A lysine near the end of a helix, followed by an arginine and a short loop, marks the site that a 121-residue nanobody is modelled to occupy on a putative Fis-like DNA-binding protein from Sutterellaceae. All structures, and every verdict on whether a mutation strengthens, weakens or maintains binding, are computed rather than measured.

Target sequence: MVSDTIKKQEVMAENPLMMKPATIEQDESLEAAVLRNLQSYFKTLNGMRPQHELYPMVIQAVEKPLLEFVMKRTGHNKCAAAQLLGINRNTLHKKLQFYKLI

Starting nanobody: QVQLVESGGGLVQAGGSLRLSCAASGFTGRIDYMHWYRQAPGKEREWVAAIHSNGDQTHYADSVKGRFTISRDNAKNTVYLQMNSLKPEDTAVYYCNVDVTGPSSRYNDYWGQGTQVTVSA

Computed backbone of the complex, before any changes:
């Protein structure tokens, strides 16, 4: 039996959660920041349907800067970065290619 | 106050060379890596090269390997980027960047103002 259950992900063009202008943020948890940003996003929709798939929208908005941060802290040493992230090096490499960070 | 001052940008013909400098001063903390980034018009900023503060570990983006060399003057907190065999695709504003780990494990991310590199065909 063949299943089409796994959807191929692409980097979302013009991700609304990644286009927010720089602001001074109060101390808040990552959970609170994600919820606040989603609430703001849905408010701007004013009842209309989202035009973006929510899962990749949120995950890419968090994952890309996480990878950038860790790669920077490790001098772009993939072995050290993978260890710090807790993922294997091949997985890290694929994610870096996906976000065009390599 | 922390200051990063880039210099050495300019206009050069394809195949030519430039050497960028980044002088860093005013740090009170630990610097592990110094980085070069670049940003072409209409594109996201991209990482170019990194050097460890002790000078013995270097890393390069695939697009510049073999053409660019990052180095450091141990006495002056100055990082250089030697750019050889330049291509029009290397045209960008080049930025120096450091992370500083200060007291209480605070991270402060510092960027220079950038220096323009233009490579003509």
């Amino acid at each position: 039996m063949v299943s089409d259950t796994i959807k191929k992900q692409e980097v979302m063009a013009e991700n609304p959660l990644m286009m927010k202008p720089a602001t001074i943020e109060q101390d808040e948890s990552l959970e609170a920041a994600v919820l606040r940003n989603l609430q703001s996003y849905f408010k701007t929709l004013n009842g209309m349907r989202p035009q973006h798939e929510l899962y990749p929208m949120v995950i890419q908005a968090v994952e890309k800067p996480l990878l950038e941060f860790v790669m920077k802290r490790t001098g772009h040493n993939k072995c050290a970065a993978a260890q710090l992230l807790g993922i294997n090096r091949n997985t890290l490499h694929k994610k870096l290619q996906f976000y065009k960070l390599i | 106050q922390v200051q990063l001052v880039e210099s050495g940008g300019g206009l050069v013909q394809a195949g030519g060379s430039l050497r960028l400098s980044c002088a860093a001063s005013g740090f009170t903390g630990r610097i592990d890596y110094m980085h070069w980034y670049r940003q072409a018009p209409g594109k996201e900023r991209e990482w170019v090269a990194a050097i460890h503060s002790n000078g013995d570990q270097t890393h390069y983006a695939d697009s510049v390997k073999g053409r660019f060399t990052i180095s450091r003057d141990n006495a002056k907190n100055t990082v250089y980027l030697q750019m050889n065999s330049l291509k029009p695709e290397d045209t960008a504003v080049y930025y120096c960047n450091v992370d500083v780990t200060g007291p209480s494990s605070r991270y402060n991310d510092y960027w220079g103002q950038g220096t323009q590199v233009t490579v003509s065909a």

Numbering is sequential along each chain, and all mutations are in the binder. The lysine is target K72, and the site also takes in target K64, F69 and R73 to N77. The starting nanobody is the first working design.

The first mutant combines H to K at position 35 in CDR1 with H to F at position 59 in CDR2. H35 lies against target K72 and hydrogen-bonds to its backbone, while H59 rests on target G75, H76 and N77. After these mutations, the binder shows a large predicted loss in affinity. No reliable pose emerges. A lysine beside K72 may be repelled, but the two effects cannot be separated.

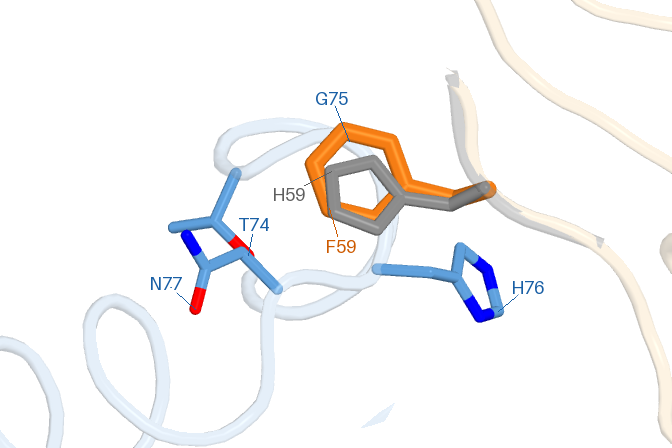
H to F at position 59, overlaid on the earlier pose near target T74 to N77, with the old side chain gray, the new orange and target residues blue. These views use one predicted model apiece and draw its polar contacts as dashes; only those that persist from model to model count as bonds in the text.

Y to M at position 33 replaces a CDR1 ring that covers target R73, T74 and G75. Compared with the working design, it is predicted to reduce affinity. The pose is uncertain, but a flexible chain plausibly covers this stretch less well.

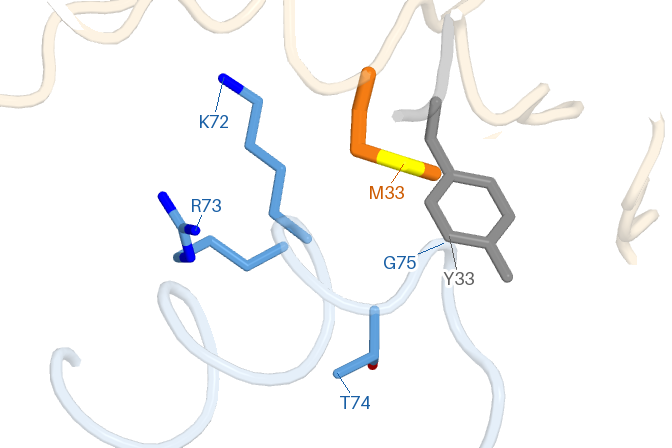
Y to M at position 33, beside target K72 to G75.

H to D at position 35 puts an acid where histidine meets the backbone of target K72. Predicted binding strength is far lower, with no dependable pose. Although its charge complements the lysine, aspartate probably cannot reproduce histidine's hydrogen bond and packing.

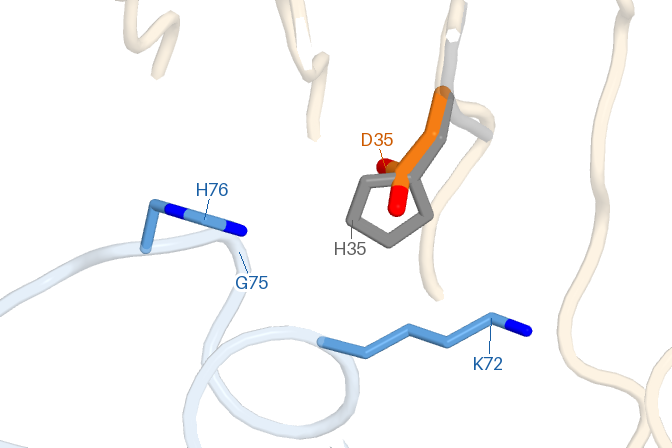
H to D at position 35, overlaid on the earlier pose near target K72, G75 and H76.

Y to D at position 33 exchanges the ring over target R73 to G75 for a short acid. This strongly disfavors modelled binding. The binder cannot be placed confidently, and charge seems a poor substitute for aromatic surface.

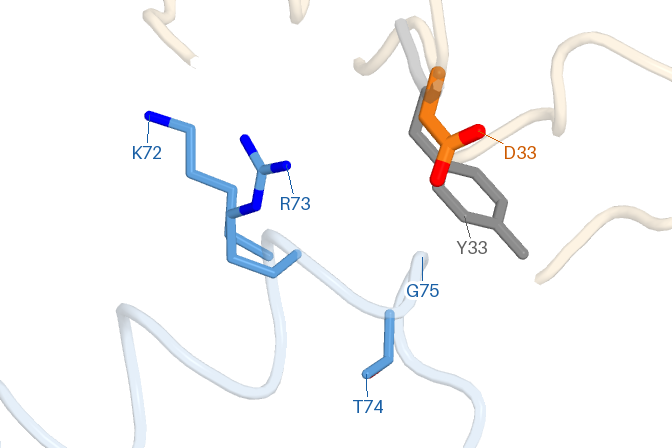
Y to D at position 33, overlaid on the earlier pose near target K72 to G75.

In CDR3, T to R at position 101 accompanies D to E at position 109. T101 hydrogen-bonds to target R73, and D109 forms a salt bridge with target K72. The mutant's predicted hold is about as firm as the working design's, and neither mutation is kept. R101 finds no lasting partner, while E109 maintains the bridge, which may be the more important contact.

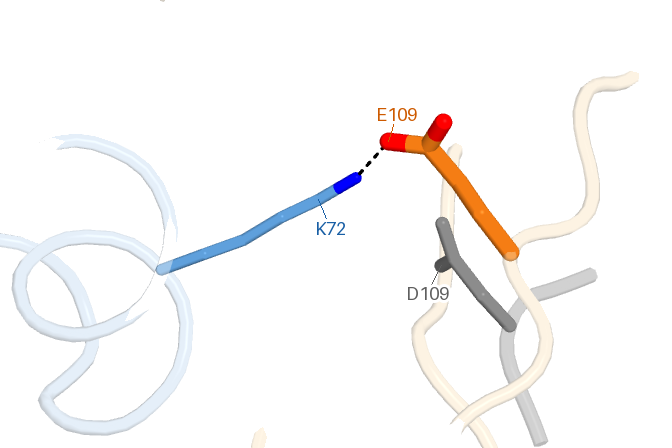
D to E at position 109, beside target K72.

D to G at position 99 and D to S at position 109 remove two acids paired with target K72, the first also paired with R73. The complex is expected to form less readily. No trustworthy pose results, but the lysine has presumably lost its countercharges.

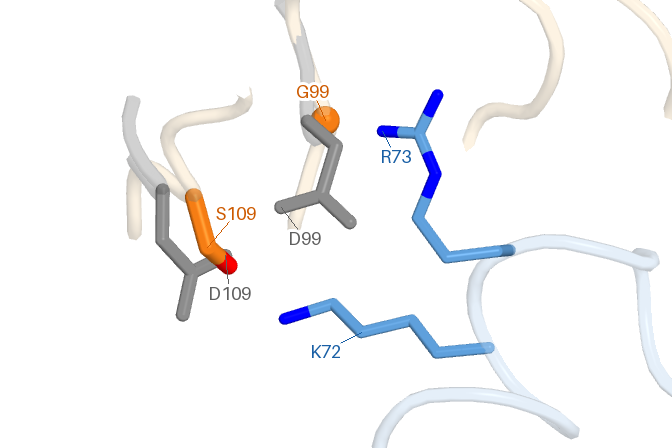
D to G at position 99 and D to S at position 109, overlaid on the earlier pose near target K72 and R73.

The same salt-bridging pair next undergoes D to E at position 99 and D to G at position 109. The binder shows a computed loss in affinity. Its pose is unresolved, though the result suggests that glutamate at 99 cannot cover for a missing acid at 109.

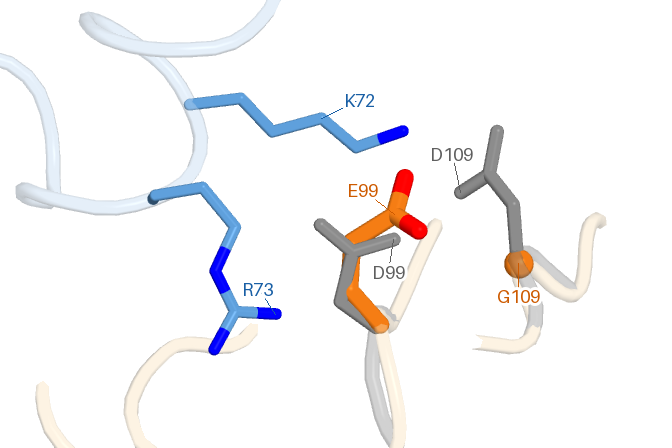
D to E at position 99 and D to G at position 109, overlaid on the earlier pose near target K72 and R73.

N to S at position 97 shortens a CDR3 residue that touches and hydrogen-bonds to target K72. It is predicted to enhance affinity and enters the working design. Serine keeps the hydrogen bond and binder W111 reaches K72, while binder D99 loses its packing there and its bridge to R73. The smaller side chain may give the lysine more room.

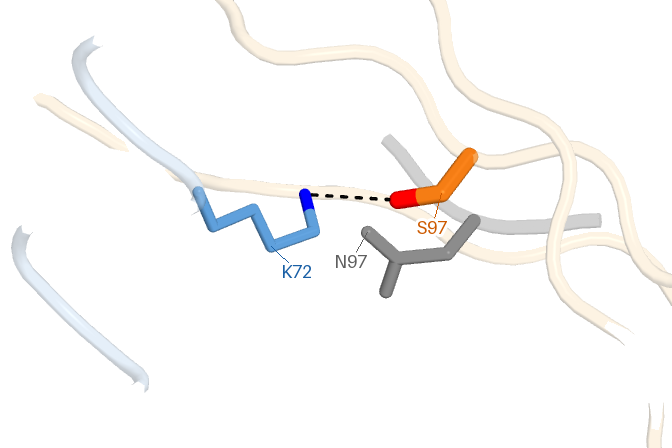
N to S at position 97, beside target K72.

D to H at position 99 and D to K at position 109 replace both acids bridging to target K72. Modelled binding is far weaker than for the new working design. No pose is convincing, and repulsion between the two lysines may compound the loss of the bridges.

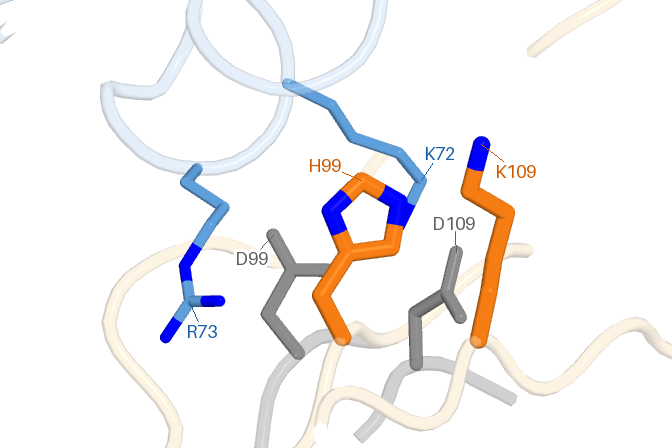
D to H at position 99 and D to K at position 109, overlaid on the earlier pose near target K72 and R73.

H to L at position 59 comes with Y to Q at position 107 in CDR3. H59 now leans on target N77, and Y107 on target R73. The pair strongly disfavors predicted binding and leaves the pose undetermined. Leucine may suit the polar loop poorly, although its effect is not isolated.

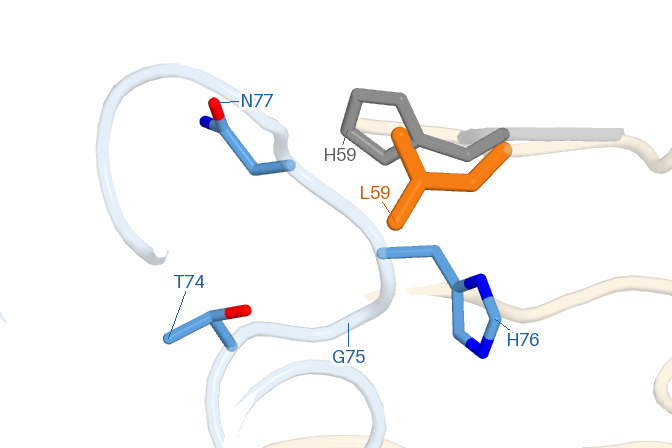
H to L at position 59, overlaid on the earlier pose near target T74 to N77.

H to N at position 59 alters only the residue against target N77. The predicted hold is firmer, and the mutation is carried forward. N59 hydrogen-bonds to the backbone of target G75, so a compact amide appears to suit a loop where glycine leaves the main chain accessible.

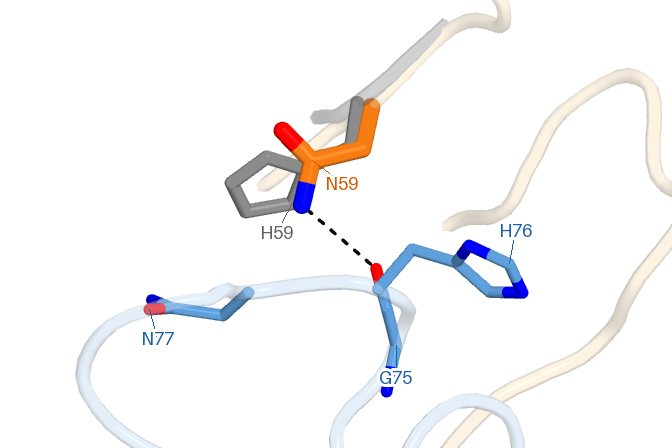
H to N at position 59, beside target G75, H76 and N77.

D to P at position 99 removes an acid that now contacts target K72 and R73 and bridges to K72. The complex is expected to form less readily. Proline touches both residues, but binder Y107 leaves R73, perhaps because the constrained backbone reshapes CDR3.

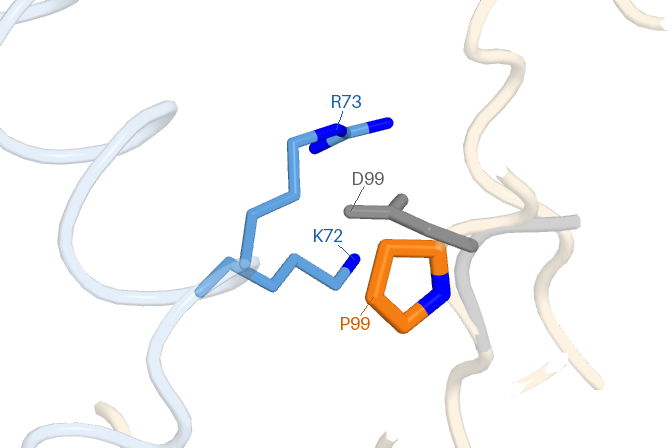
D to P at position 99, beside target K72 and R73.

S to W at position 97 swaps the hydroxyl bonded to target K72 for a bulky ring. A large loss in affinity is predicted. Tryptophan presses on K72 without the hydrogen bond, and binder D99 loses its contacts with that lysine, which suggests crowding.

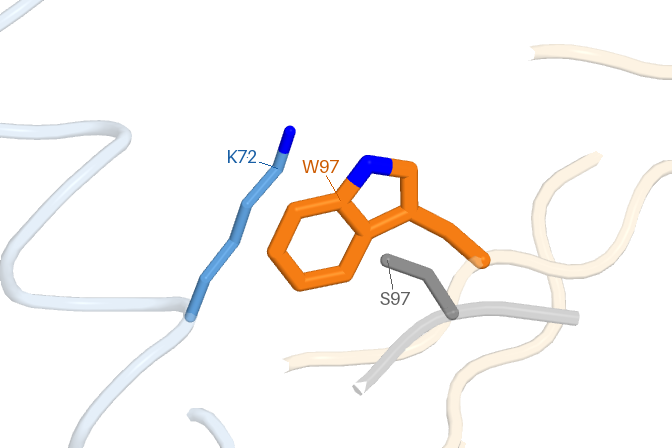
S to W at position 97, beside target K72.

Y to D at position 33 recurs in the current working design, again removing the ring over target R73 to G75. It is predicted to reduce affinity greatly, and no credible pose appears. Binder S97 and N59 apparently cannot compensate for the ring.

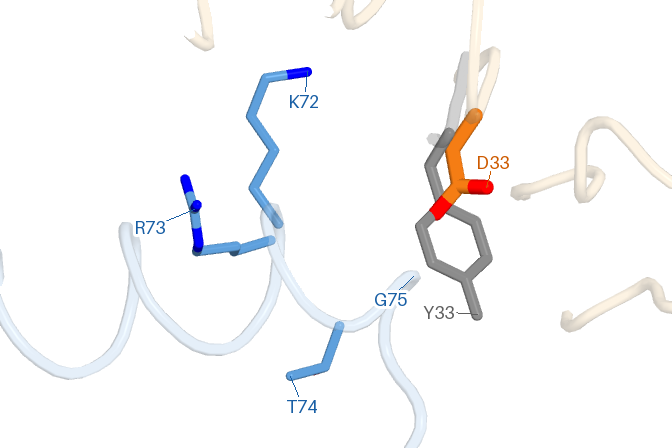
Y to D at position 33, beside target K72 to G75.

Y to W at position 107 enlarges the ring against target R73. Computed binding strength seems level with the working design, so tyrosine stays. Tryptophan also reaches target F69, but binder D99 loses its packing on K72, possibly offsetting the added contact.

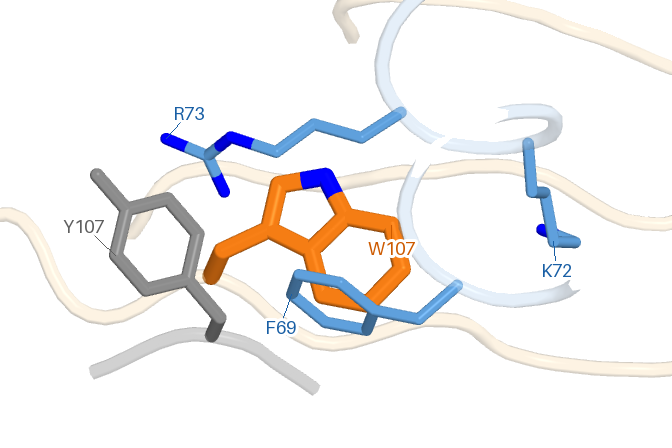
Y to W at position 107, beside target F69, K72 and R73.

D to E at position 99 lengthens the acid bridging to target K72, while Y to F at position 107 trims the residue against target R73. Their predicted influence on binding is roughly neutral, and neither is retained. E99 bridges to R73 and F107 meets target F69, apparently an even exchange of partners.

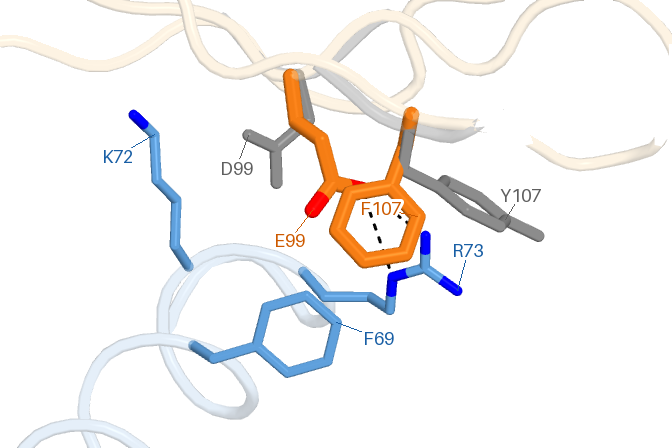
D to E at position 99 and Y to F at position 107, beside target F69, K72 and R73.

Y to S at position 33 keeps a hydroxyl but removes the ring over target R73 to G75. The predicted hold is looser. Serine only grazes target K72, and new contacts, including binder H52 with target T74 and binder Q57 with target N77, seem insufficient to replace the ring.

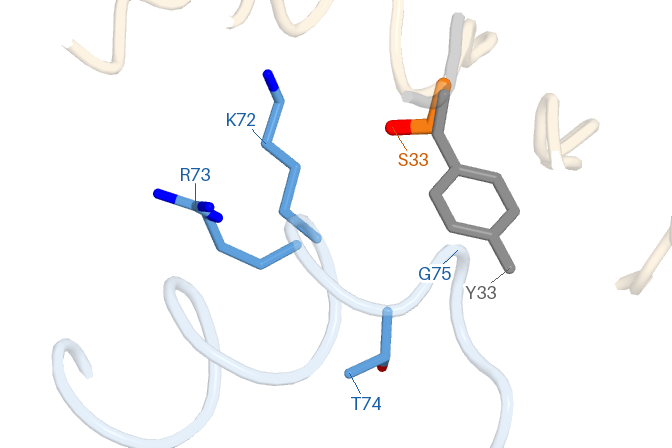
Y to S at position 33, beside target K72 to G75.

Y to D at position 107 substitutes an acid for the ring on target R73. The complex is expected to form about as readily, and the working design stands. D107 has no stable target contact, and binder D99 loses its bridge to K72, suggesting that both this ring and that bridge are dispensable.

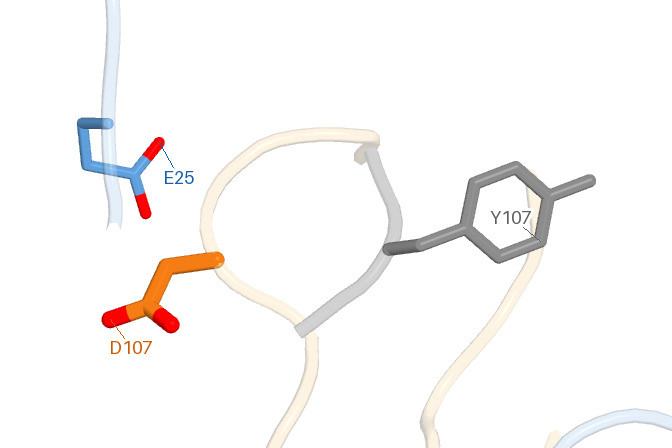
Y to D at position 107, with target E25 drawn and the earlier binder overlaid on the new pose.

Q to E at position 57 in CDR2 is paired with D to L at position 99. Q57 has no consistent partner, whereas D99 contacts target K72 and R73 and bridges to K72. The binder shows a predicted gain in affinity, and both mutations are kept. E57 hydrogen-bonds to target N77, L99 nestles against target F69, K72 and R73, and binder Y107 gains a hydrogen bond to R73. Leucine may suit the phenyl ring and the hydrocarbon stems of the basic residues, but either mutation could account for the gain.

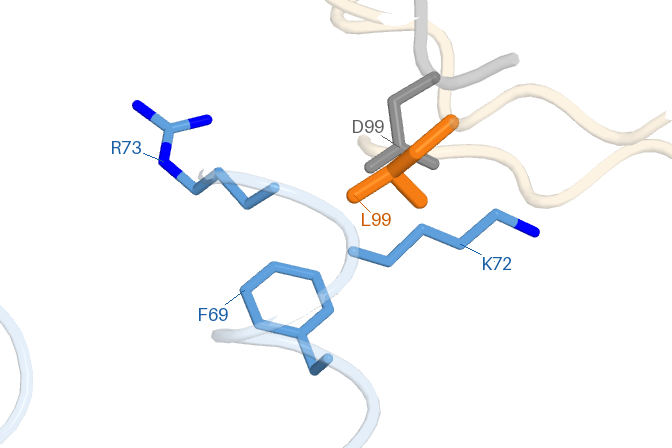
D to L at position 99, beside target F69, K72 and R73.

This mutant is the best design overall, carrying E57, N59, S97 and L99. It is predicted to bind far better than the starting nanobody, with moderate confidence in the modelled interface.

Final sequence: QVQLVESGGGLVQAGGSLRLSCAASGFTGRIDYMHWYRQAPGKEREWVAAIHSNGDETNYADSVKGRFTISRDNAKNTVYLQMNSLKPEDTAVYYCSVLVTGPSSRYNDYWGQGTQVTVSA

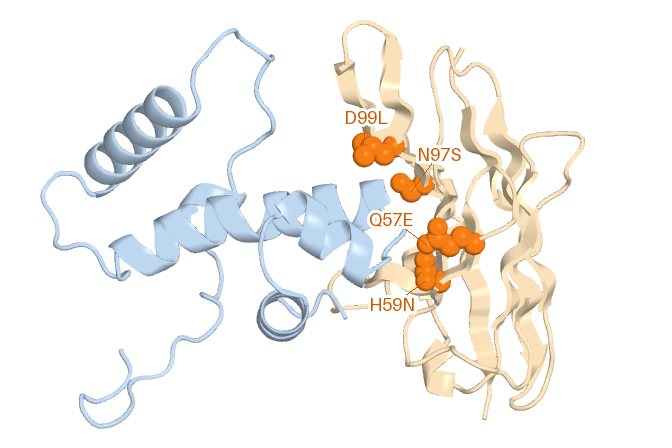
The final complex, with the target pale blue, the binder pale orange and side chains that differ from the start as orange spheres.

The predictions favor a binder that surrounds target K72 without crowding it, using histidine at 35 for its backbone, a small hydrogen-bonding residue at 97 and an acid of either length at 109. Along target R73 to N77, they favor tyrosine at 33 and asparagine at 59. Leucine at 99 and glutamate at 57 are favored as a pair, so this basic site does not demand an acid at every nearby position, and 107 tolerates varied side chains. They argue against replacing the rings at 33 or 35, adding bulk at 97, placing proline at 99, or making combined mutations that remove the acid at 109.